Designing a minibinder against bacterial ribosome-binding factor A

The binder covers a surface of ribosome-binding factor A made up of one face of an early helix, the loop that follows it, the neighbouring strands and part of a later helix. The binder has 71 residues and meets this surface with two helices joined by an aspartate-rich loop. All structures and binding outcomes here are computed, and none has been measured.

Target sequence: MSRRTLQIASTIERAVAEILARGLNDPRMKGMPTITSVDVKEDFSVATIAVTILPEESESVTLHALRAASGYIRRRAMKQVHLREMPRIEFVLDTGLKNQARVLELLNRAAQERAQRSGEDREGEDAQEDGHGENLA

Starting binder: SERRRRALDRFLFSVEQLAGLYRYYMPRAERAAAAGDDDDDDDDYFTPEEVVSIVSQALEYYLLRFLAALQ

Structure prediction before any mutation:
């Protein structure tokens, strides 16, 4: 993205985030959407807004509601940012956070096991942190 | 470095979003729970426990993204 599109994407991101944080009063909004990124096409035709939606069981219904409300959200954001041209808004799911959460869960288990070993193996001070990596498959 | 600063700024903005969601949804959840209204009425609100759970899980997601960006 060009510097101009990056600035507009940041402006749109803040405006839409405020709109979502204040709630849409839409009964189909059964989940909480949070914006993780905004990508604006270089011709300014579309702003693609990636969201994480929780709880996971509400993901599909909430995404549907966001897409149905995209015209309303666009018009509200236009009032806040005073752009000559406001891109059309498209919402997509950010699935990368789910994978990262799984990695964090594994790291937390490994850290917890390390803390237990260190607490019991005070005599063996070098419990881990040794660049081994072979037994952590 | 500029990469780490951008990652931090993105994480802090994510936390700001969650704080806004919490301030909006938690009073509504508490009001609905105190009034004895069902929480499926018009799908407008969550229980207080759901608000805490959702915000907590989202914080974990954003922290993970921040840590990955530092790698």
């Amino acid at each position: 993205m060009s510097r101009r599109t990056l600035q507009i994407a940041s402006t749109i991101e803040r405006a839409v985030a405020e709109i979502l944080a204040r709630g849409l009063n839409d009964p189909r909004m059964k989940g909480m959407p949070t914006i993780t990124s905004v990508d604006v096409k270089e011709d300014f035709s579309v702003a693609t807004i990636a969201v994480t939606i929780l709880p996971e069981e509400s993901e599909s219904v909430t995404l549907h509601a966001l897409r149905a409300a995209s015209g309303y959200i666009r018009r509200r954001a236009m009032k806040q940012v005073h752009l000559r041209e406001m891109p059309r808004i498209e919402f997509v799911l950010d699935t990368g956070l789910k994978n990262q959460a799984r990695v964090l869960e594994l790291l937390n288990r490994a850290a917890q096991e390390r803390a237990q070993r260190s607490g019991e193996d005070r005599e063996g001070e070098d419990a881990q942190e040794d660049g081994h990596g072979e037994n952590l498959a | 470095s500029e990469r780490r600063r951008r990652a931090l700024d993105r994480f802090l903005f994510s936390v700001e979003q969650l704080a806004g969601l919490y301030r909006y949804y938690m009073p509504r959840a508490e009001r609905a729970a105190a009034a004895g209204d069902d929480d499926d009425d018009d799908d407008d609100y969550f229980t207080p426990e759901e608000v805490v759970s959702i915000v907590s899980q989202a914080l974990e997601y954003y922290l993970l993204r921040f840590l990955a960006a530092l790698q």

Each round makes one or more swaps in the incumbent, the best design so far, and is compared with it.

Round 1. Carrying F13V/Q57L, the binder is predicted to bind less well than the incumbent. F13, in its first helix, lies against target E13, R14 and A17, while Q57, in its second, rests on target L54. The variant has no reliable pose to inspect. Valine may be too short to replace the ring, but either swap could be responsible, and neither is kept.

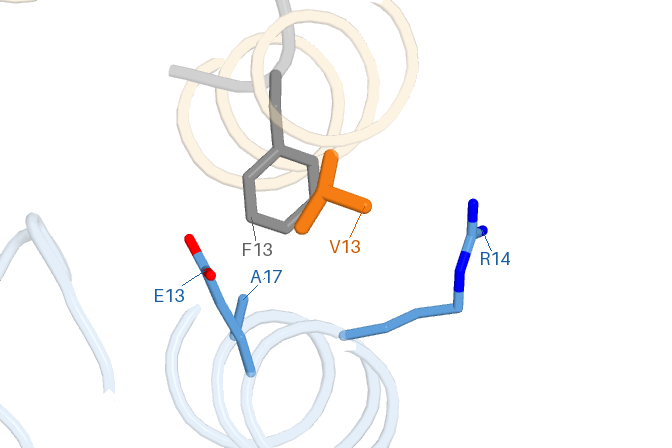
F13V beside target E13, R14 and A17, with the old side chain gray, the new one orange and target residues blue. Throughout, dashed lines are the polar contacts of just the one model drawn; a bond that most other predictions lack is treated as absent in the text.

Round 2. With F13Y/F46L, predicted affinity falls sharply. The first swap adds a hydroxyl to the ring lying on the target helix, and the second shrinks a loop residue that touches target M32. The model cannot place this variant with confidence, and the two effects cannot be separated here. The incumbent stays.

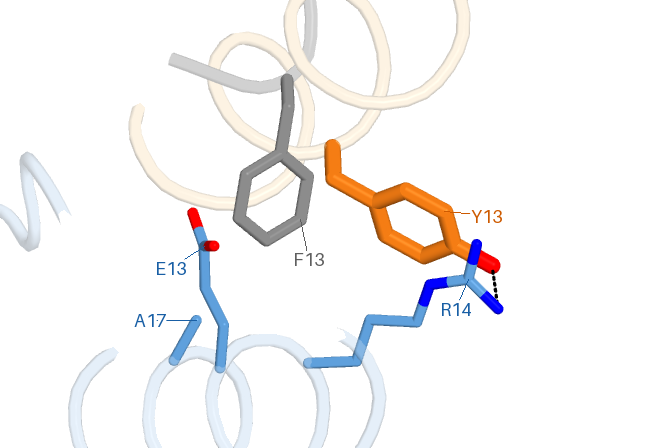
F13Y beside target E13, R14 and A17.

Round 3. The read on I54R is probably no real difference in predicted affinity. Arginine in this second-helix position touches target M32, L54 and P55, just as isoleucine does. Its long aliphatic stem presumably stands in for the hydrophobic side chain, leaving the charge to face solvent. The swap is not adopted.

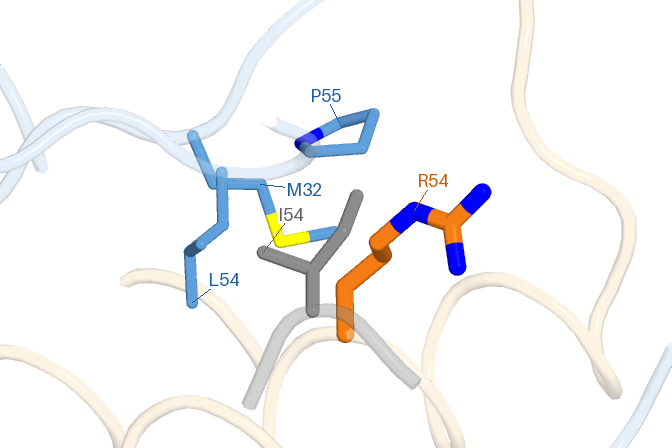
I54R beside target M32, L54 and P55.

Round 4. Carrying F13Y alone, the binder is severely impaired in predicted binding and no longer docks convincingly. The hydroxyl is therefore enough to produce a loss like that of round 2. Phenylalanine lies against target A17 and the side chains of E13 and R14, a spot that seems to suit a plain nonpolar ring. F13 stays.

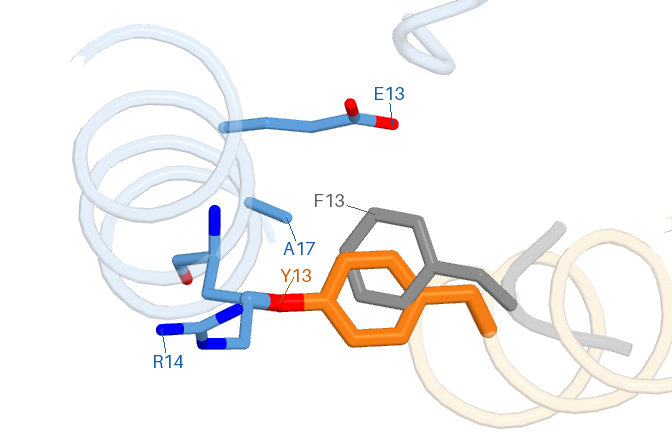
F13Y with target E13, R14 and A17.

Round 5. With L21F/D44N/R65K, modelled affinity drops steeply. In the incumbent, L21 touches target A21, D44 grazes target P27, and R65 forms a salt bridge with target D94 while lying along L97. No trustworthy pose emerges for the variant. Lysine keeps the charge but has less reach than arginine, which might cost the bridge, though none of the swaps is isolated. All are dropped.

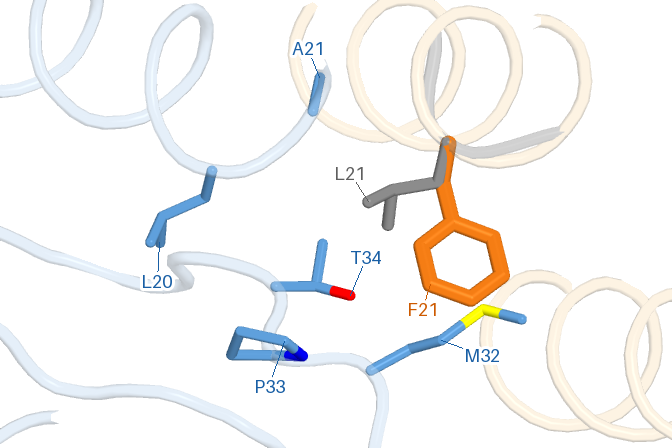
L21F near target A21, M32 and T34, with the variant laid onto the earlier design's pose.

Round 6. For E60M, the prediction is probably no real change in affinity. Binder E60 only brushes target L104, and methionine finds no steady partner. Elsewhere, binder Y61 picks up target K98, and binder Q17 loses its packing against target I35. Position 60 appears too peripheral for a hydrophobic side chain to help, so E60 remains.

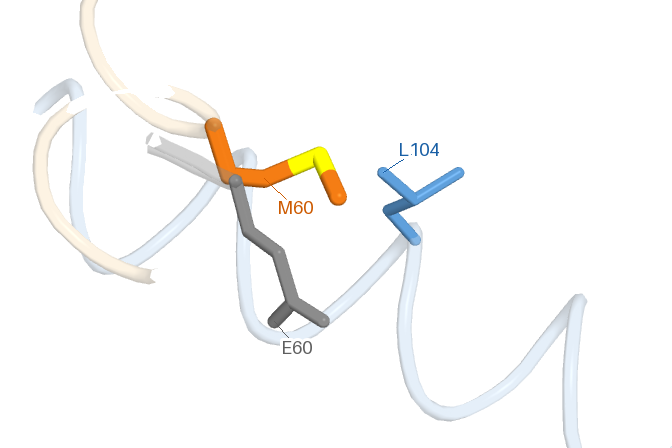
E60M near target L104.

Round 7. Carrying D44T, the binder improves in predicted binding. Aspartate in this loop position scarcely reaches target P27, whereas threonine packs against it. A methyl-bearing side chain probably suits the proline ring better than a carboxylate does, and removing a negative charge near target D26 may also help. This design becomes the incumbent.

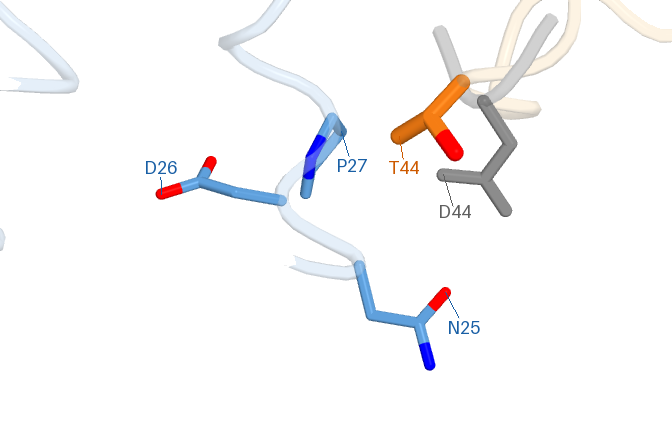
D44T beside target N25, D26 and P27.

Round 8. With L18I/G20A, computed affinity rises. Both positions are in the first helix, and both stay at the fringe of the interface, with 18 grazing target T34 and 20 grazing target A21. In the binder loop, D43 gains a salt bridge to target K30. Alanine generally steadies a helix better than glycine, but the direct contacts do not explain the gain. Both swaps are carried forward.

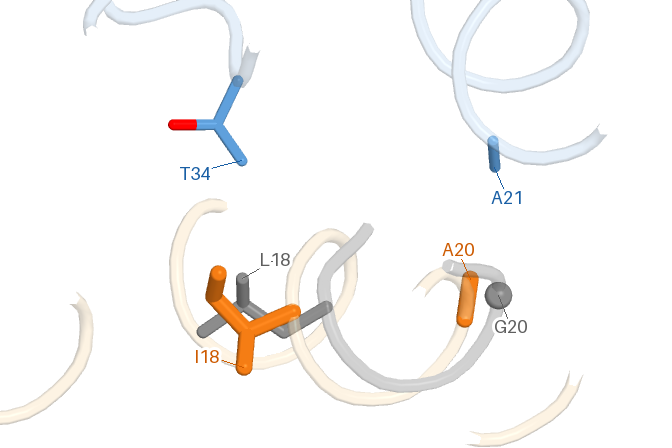
L18I and G20A near target T34 and A21.

Round 9. E16I/Q17E is predicted to bring a large loss in affinity. Binder E16 forms a salt bridge with target R14. Binder Q17 packs against target A17, T34 and I35 and hydrogen bonds to the I35 backbone. Isoleucine cannot form the bridge, and glutamate lacks the amide donor of glutamine. Either could matter, but the variant's pose is too uncertain to tell. The incumbent holds.

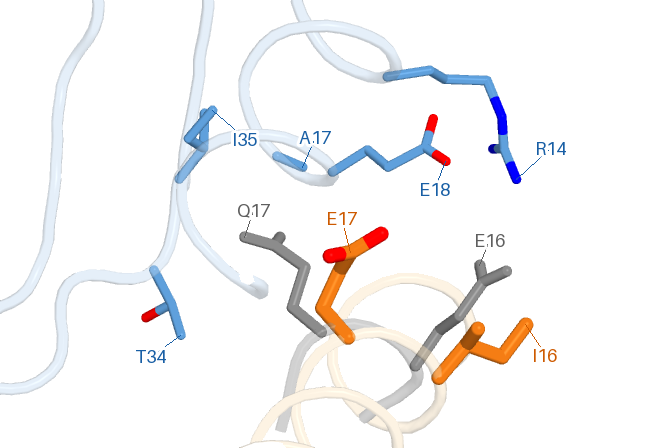
Q17E and E16I near target R14, A17, T34 and I35, with the variant laid onto the earlier design's pose.

Round 10. Carrying Y62L, the binder is expected to bind far more weakly. Y62 reaches from the second helix onto a target strand, covering T34 and T36 and hydrogen bonding to T34. With leucine there is no dependable pose. This threonine-rich patch probably wants a flat ring with a polar group, and leucine offers neither. Y62 is retained.

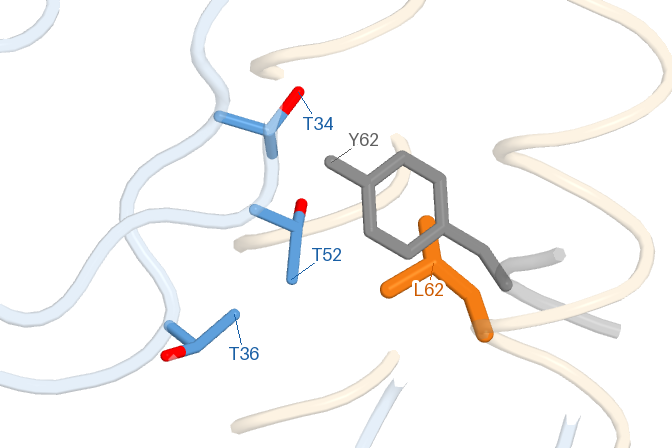
Y62L beside target T34, T36 and T52.

Round 11. With S14A/Y61E, predicted affinity goes up. Binder position 14 has no steady target contact as serine or alanine, and position 61 touches target L97 as tyrosine or glutamate. The contacts thus leave the gain unexplained. Alanine may favor the helix, and glutamate may benefit from nearby target K98, although no salt bridge appears. The pair joins the incumbent.

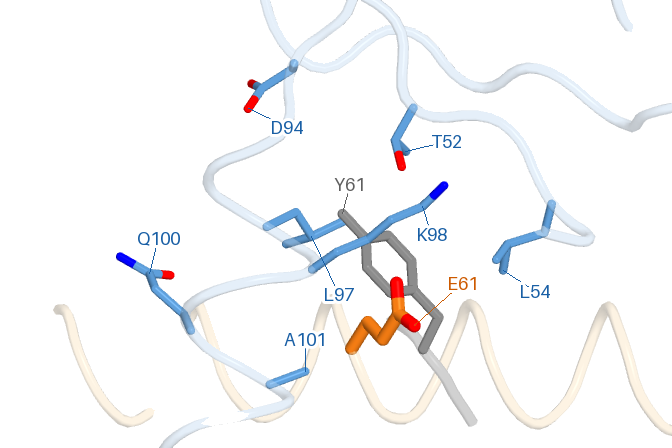
Y61E among target residues including D94, L97 and K98.

Round 12. The read on L21W/L64A/A68I is probably a gain in predicted affinity. Binder L21 touches target A21 and M32, while tryptophan rests on M32 alone. In the second helix, the smaller A64 keeps target L104 but gives up A101, and I68 reaches target Q100 and V103 where alanine had no steady contact.

Around them, binder I18 gains target M32 as Y25 and F46 lose it, R65 gains target Q100, and Y62 loses its hydrogen bond to T34. Extending hydrophobic cover along the later target helix is a plausible cause, but the credit belongs to the set, which is carried forward whole.

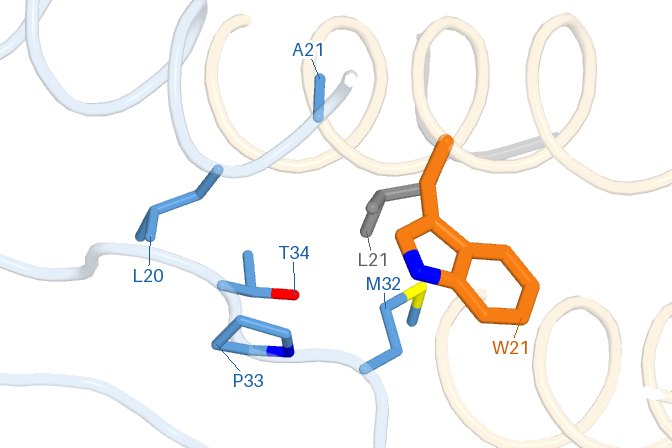
L21W near target A21, M32 and T34.

Round 13. Carrying F13H/Q17V/Y24E, the binder is heavily impaired in modelled binding and has no credible pose. These first-helix swaps put a polar ring against target E13, R14 and A17, remove the amide that bonds to the target I35 backbone, and replace the tyrosine that packs on target R22 and bonds to its backbone. Any of them could contribute, and all are discarded.

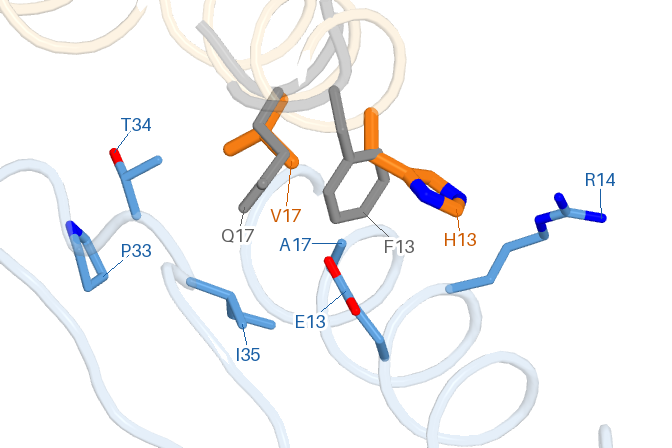
Q17V and F13H beside target E13, R14, A17, T34 and I35.

Round 14. With Y24R/Y62H, predicted affinity stays about where it was. Binder R24 preserves the packing and backbone hydrogen bond at target R22, adds G23 and bonds to N25. Binder H62 keeps target T34 and the hydrogen bond that Y62 by now makes to T52, but loses packing on T36 and T52. Binder I68 trades target V103 for L104, which A64 releases. Histidine's tolerance here fits the idea that position 62 needs a polar ring. The incumbent is unchanged.

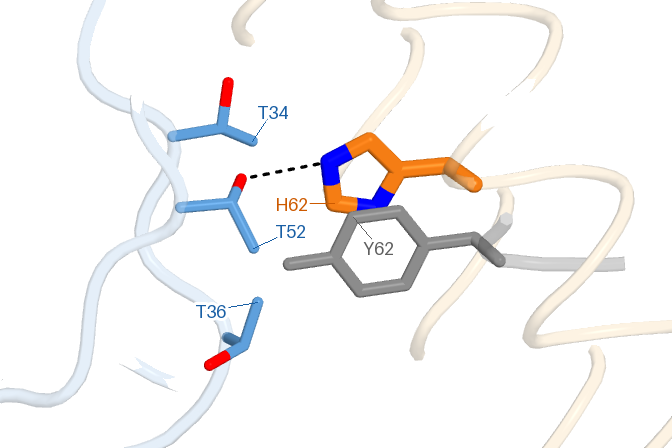
Y62H beside target T34, T36 and T52.

Round 15. Y24R alone probably makes no real difference to computed affinity. Arginine again holds target R22 and adds G23 and N25. At the other end of the interface, binder A64 loses target L104, and R65 and I68 lose Q100. The extra contacts on the target loop may be offset by those losses, or may simply be worth little. Y24 stays.

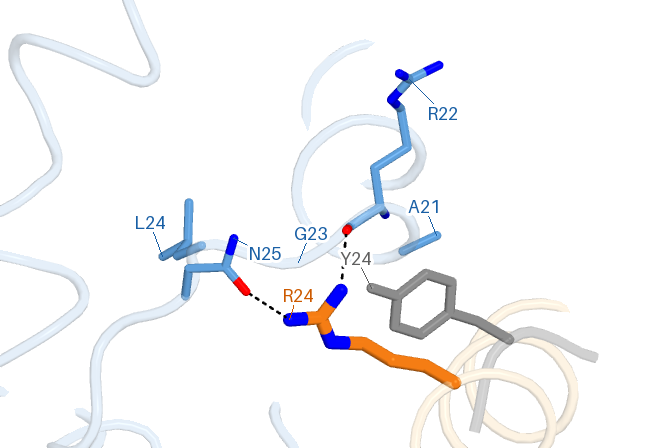
Y24R beside target R22, G23 and N25.

Round 16. Carrying E16A/W21H, the binder is predicted to bind much less well, and it adopts a different pose. Binder A16 has no steady contact in place of the salt bridge to target R14. Binder H21 now packs against target M32, T34, T52 and L54, with hydrogen bonds to T34 and the backbones of M32 and T52. A well-connected residue in a new pose need not mean a better design. Losing the bridge or the large hydrophobic ring could each be the cause, and neither swap is kept.

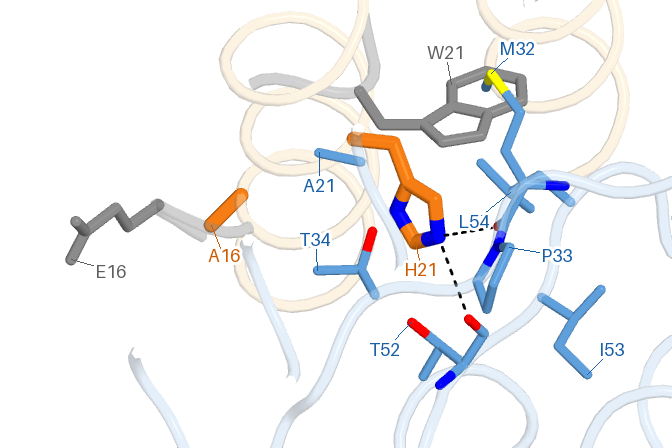
W21H and E16A, with target M32, T34, T52 and L54 among the residues drawn.

Round 17. With F13V/F46N/R65K, expected affinity falls and the pose shifts. Binder V13 loses hold of target E13, R14 and A17, and K65 keeps neither the D94 salt bridge nor the packing on L97 and Q100. Binder N46 still touches target K30 and adds a bond to its backbone.

Binder Q17 moves from target A17 to A21, which A20 and W21 also engage, while R10 loses its salt bridge to target E13 and its bond to the T36 backbone. Shorter side chains at 13 and 65 may loosen both helices, though the swaps cannot be separated. The incumbent stands.

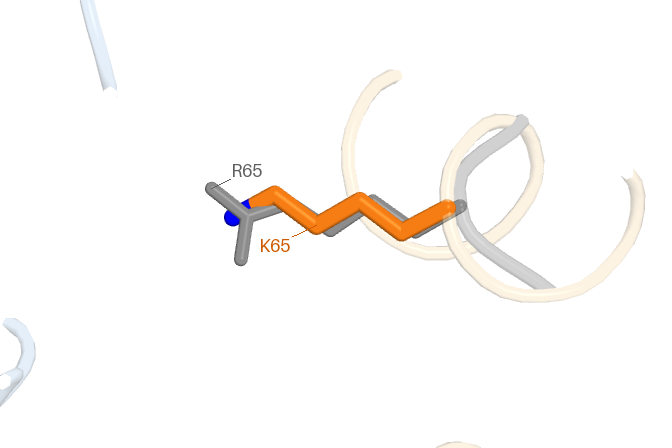
R65K with the old binder laid onto the new pose, where no target residue is close enough to be drawn.

The best design overall comes from round 12. It carries S14A/L18I/G20A/L21W/D44T/Y61E/L64A/A68I, has a confidently modelled interface and is predicted to bind far better than the start.

Final binder: SERRRRALDRFLFAVEQIAAWYRYYMPRAERAAAAGDDDDDDDTYFTPEEVVSIVSQALEEYLARFLIALQ

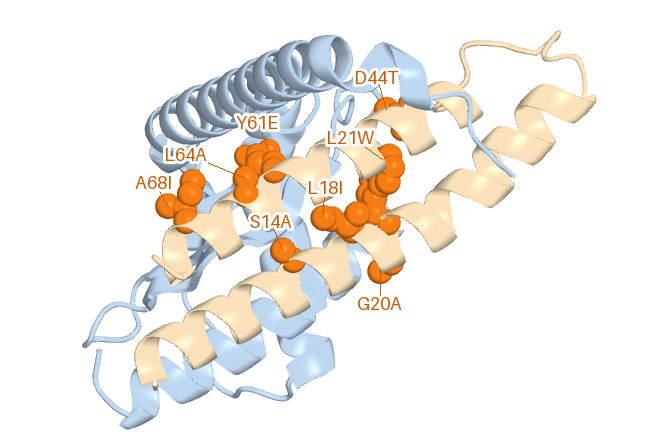
The whole final complex, with the target pale blue, the binder pale orange and side chains that differ from the start as orange spheres.

On the binder's first helix, the predictions favor phenylalanine at 13 against target E13, R14 and A17. They also favor keeping E16 for target R14 and Q17 for the I35 backbone, though these were only changed in combination. R10 adds a salt bridge to target E13. Hydrophobic I18 and W21 cover target M32, and either tyrosine or arginine at 24 holds the R22 backbone.

In the loop, the predictions favor threonine at 44 against target P27. On the second helix, they favor a hydrogen-bonding ring at 62 over the target's threonines, arginine at 65 for target D94, and the combination of small A64 and hydrophobic I68 along target Q100, V103 and L104. Positions 54 and 60 each tolerate a change of chemistry.

The clearest things to avoid are tyrosine at 13 and leucine at 62, each predicted to be very costly alone. Valine or histidine at 13, lysine at 65, and any replacement tried at 16 or 17 appear only in designs with weaker predicted binding.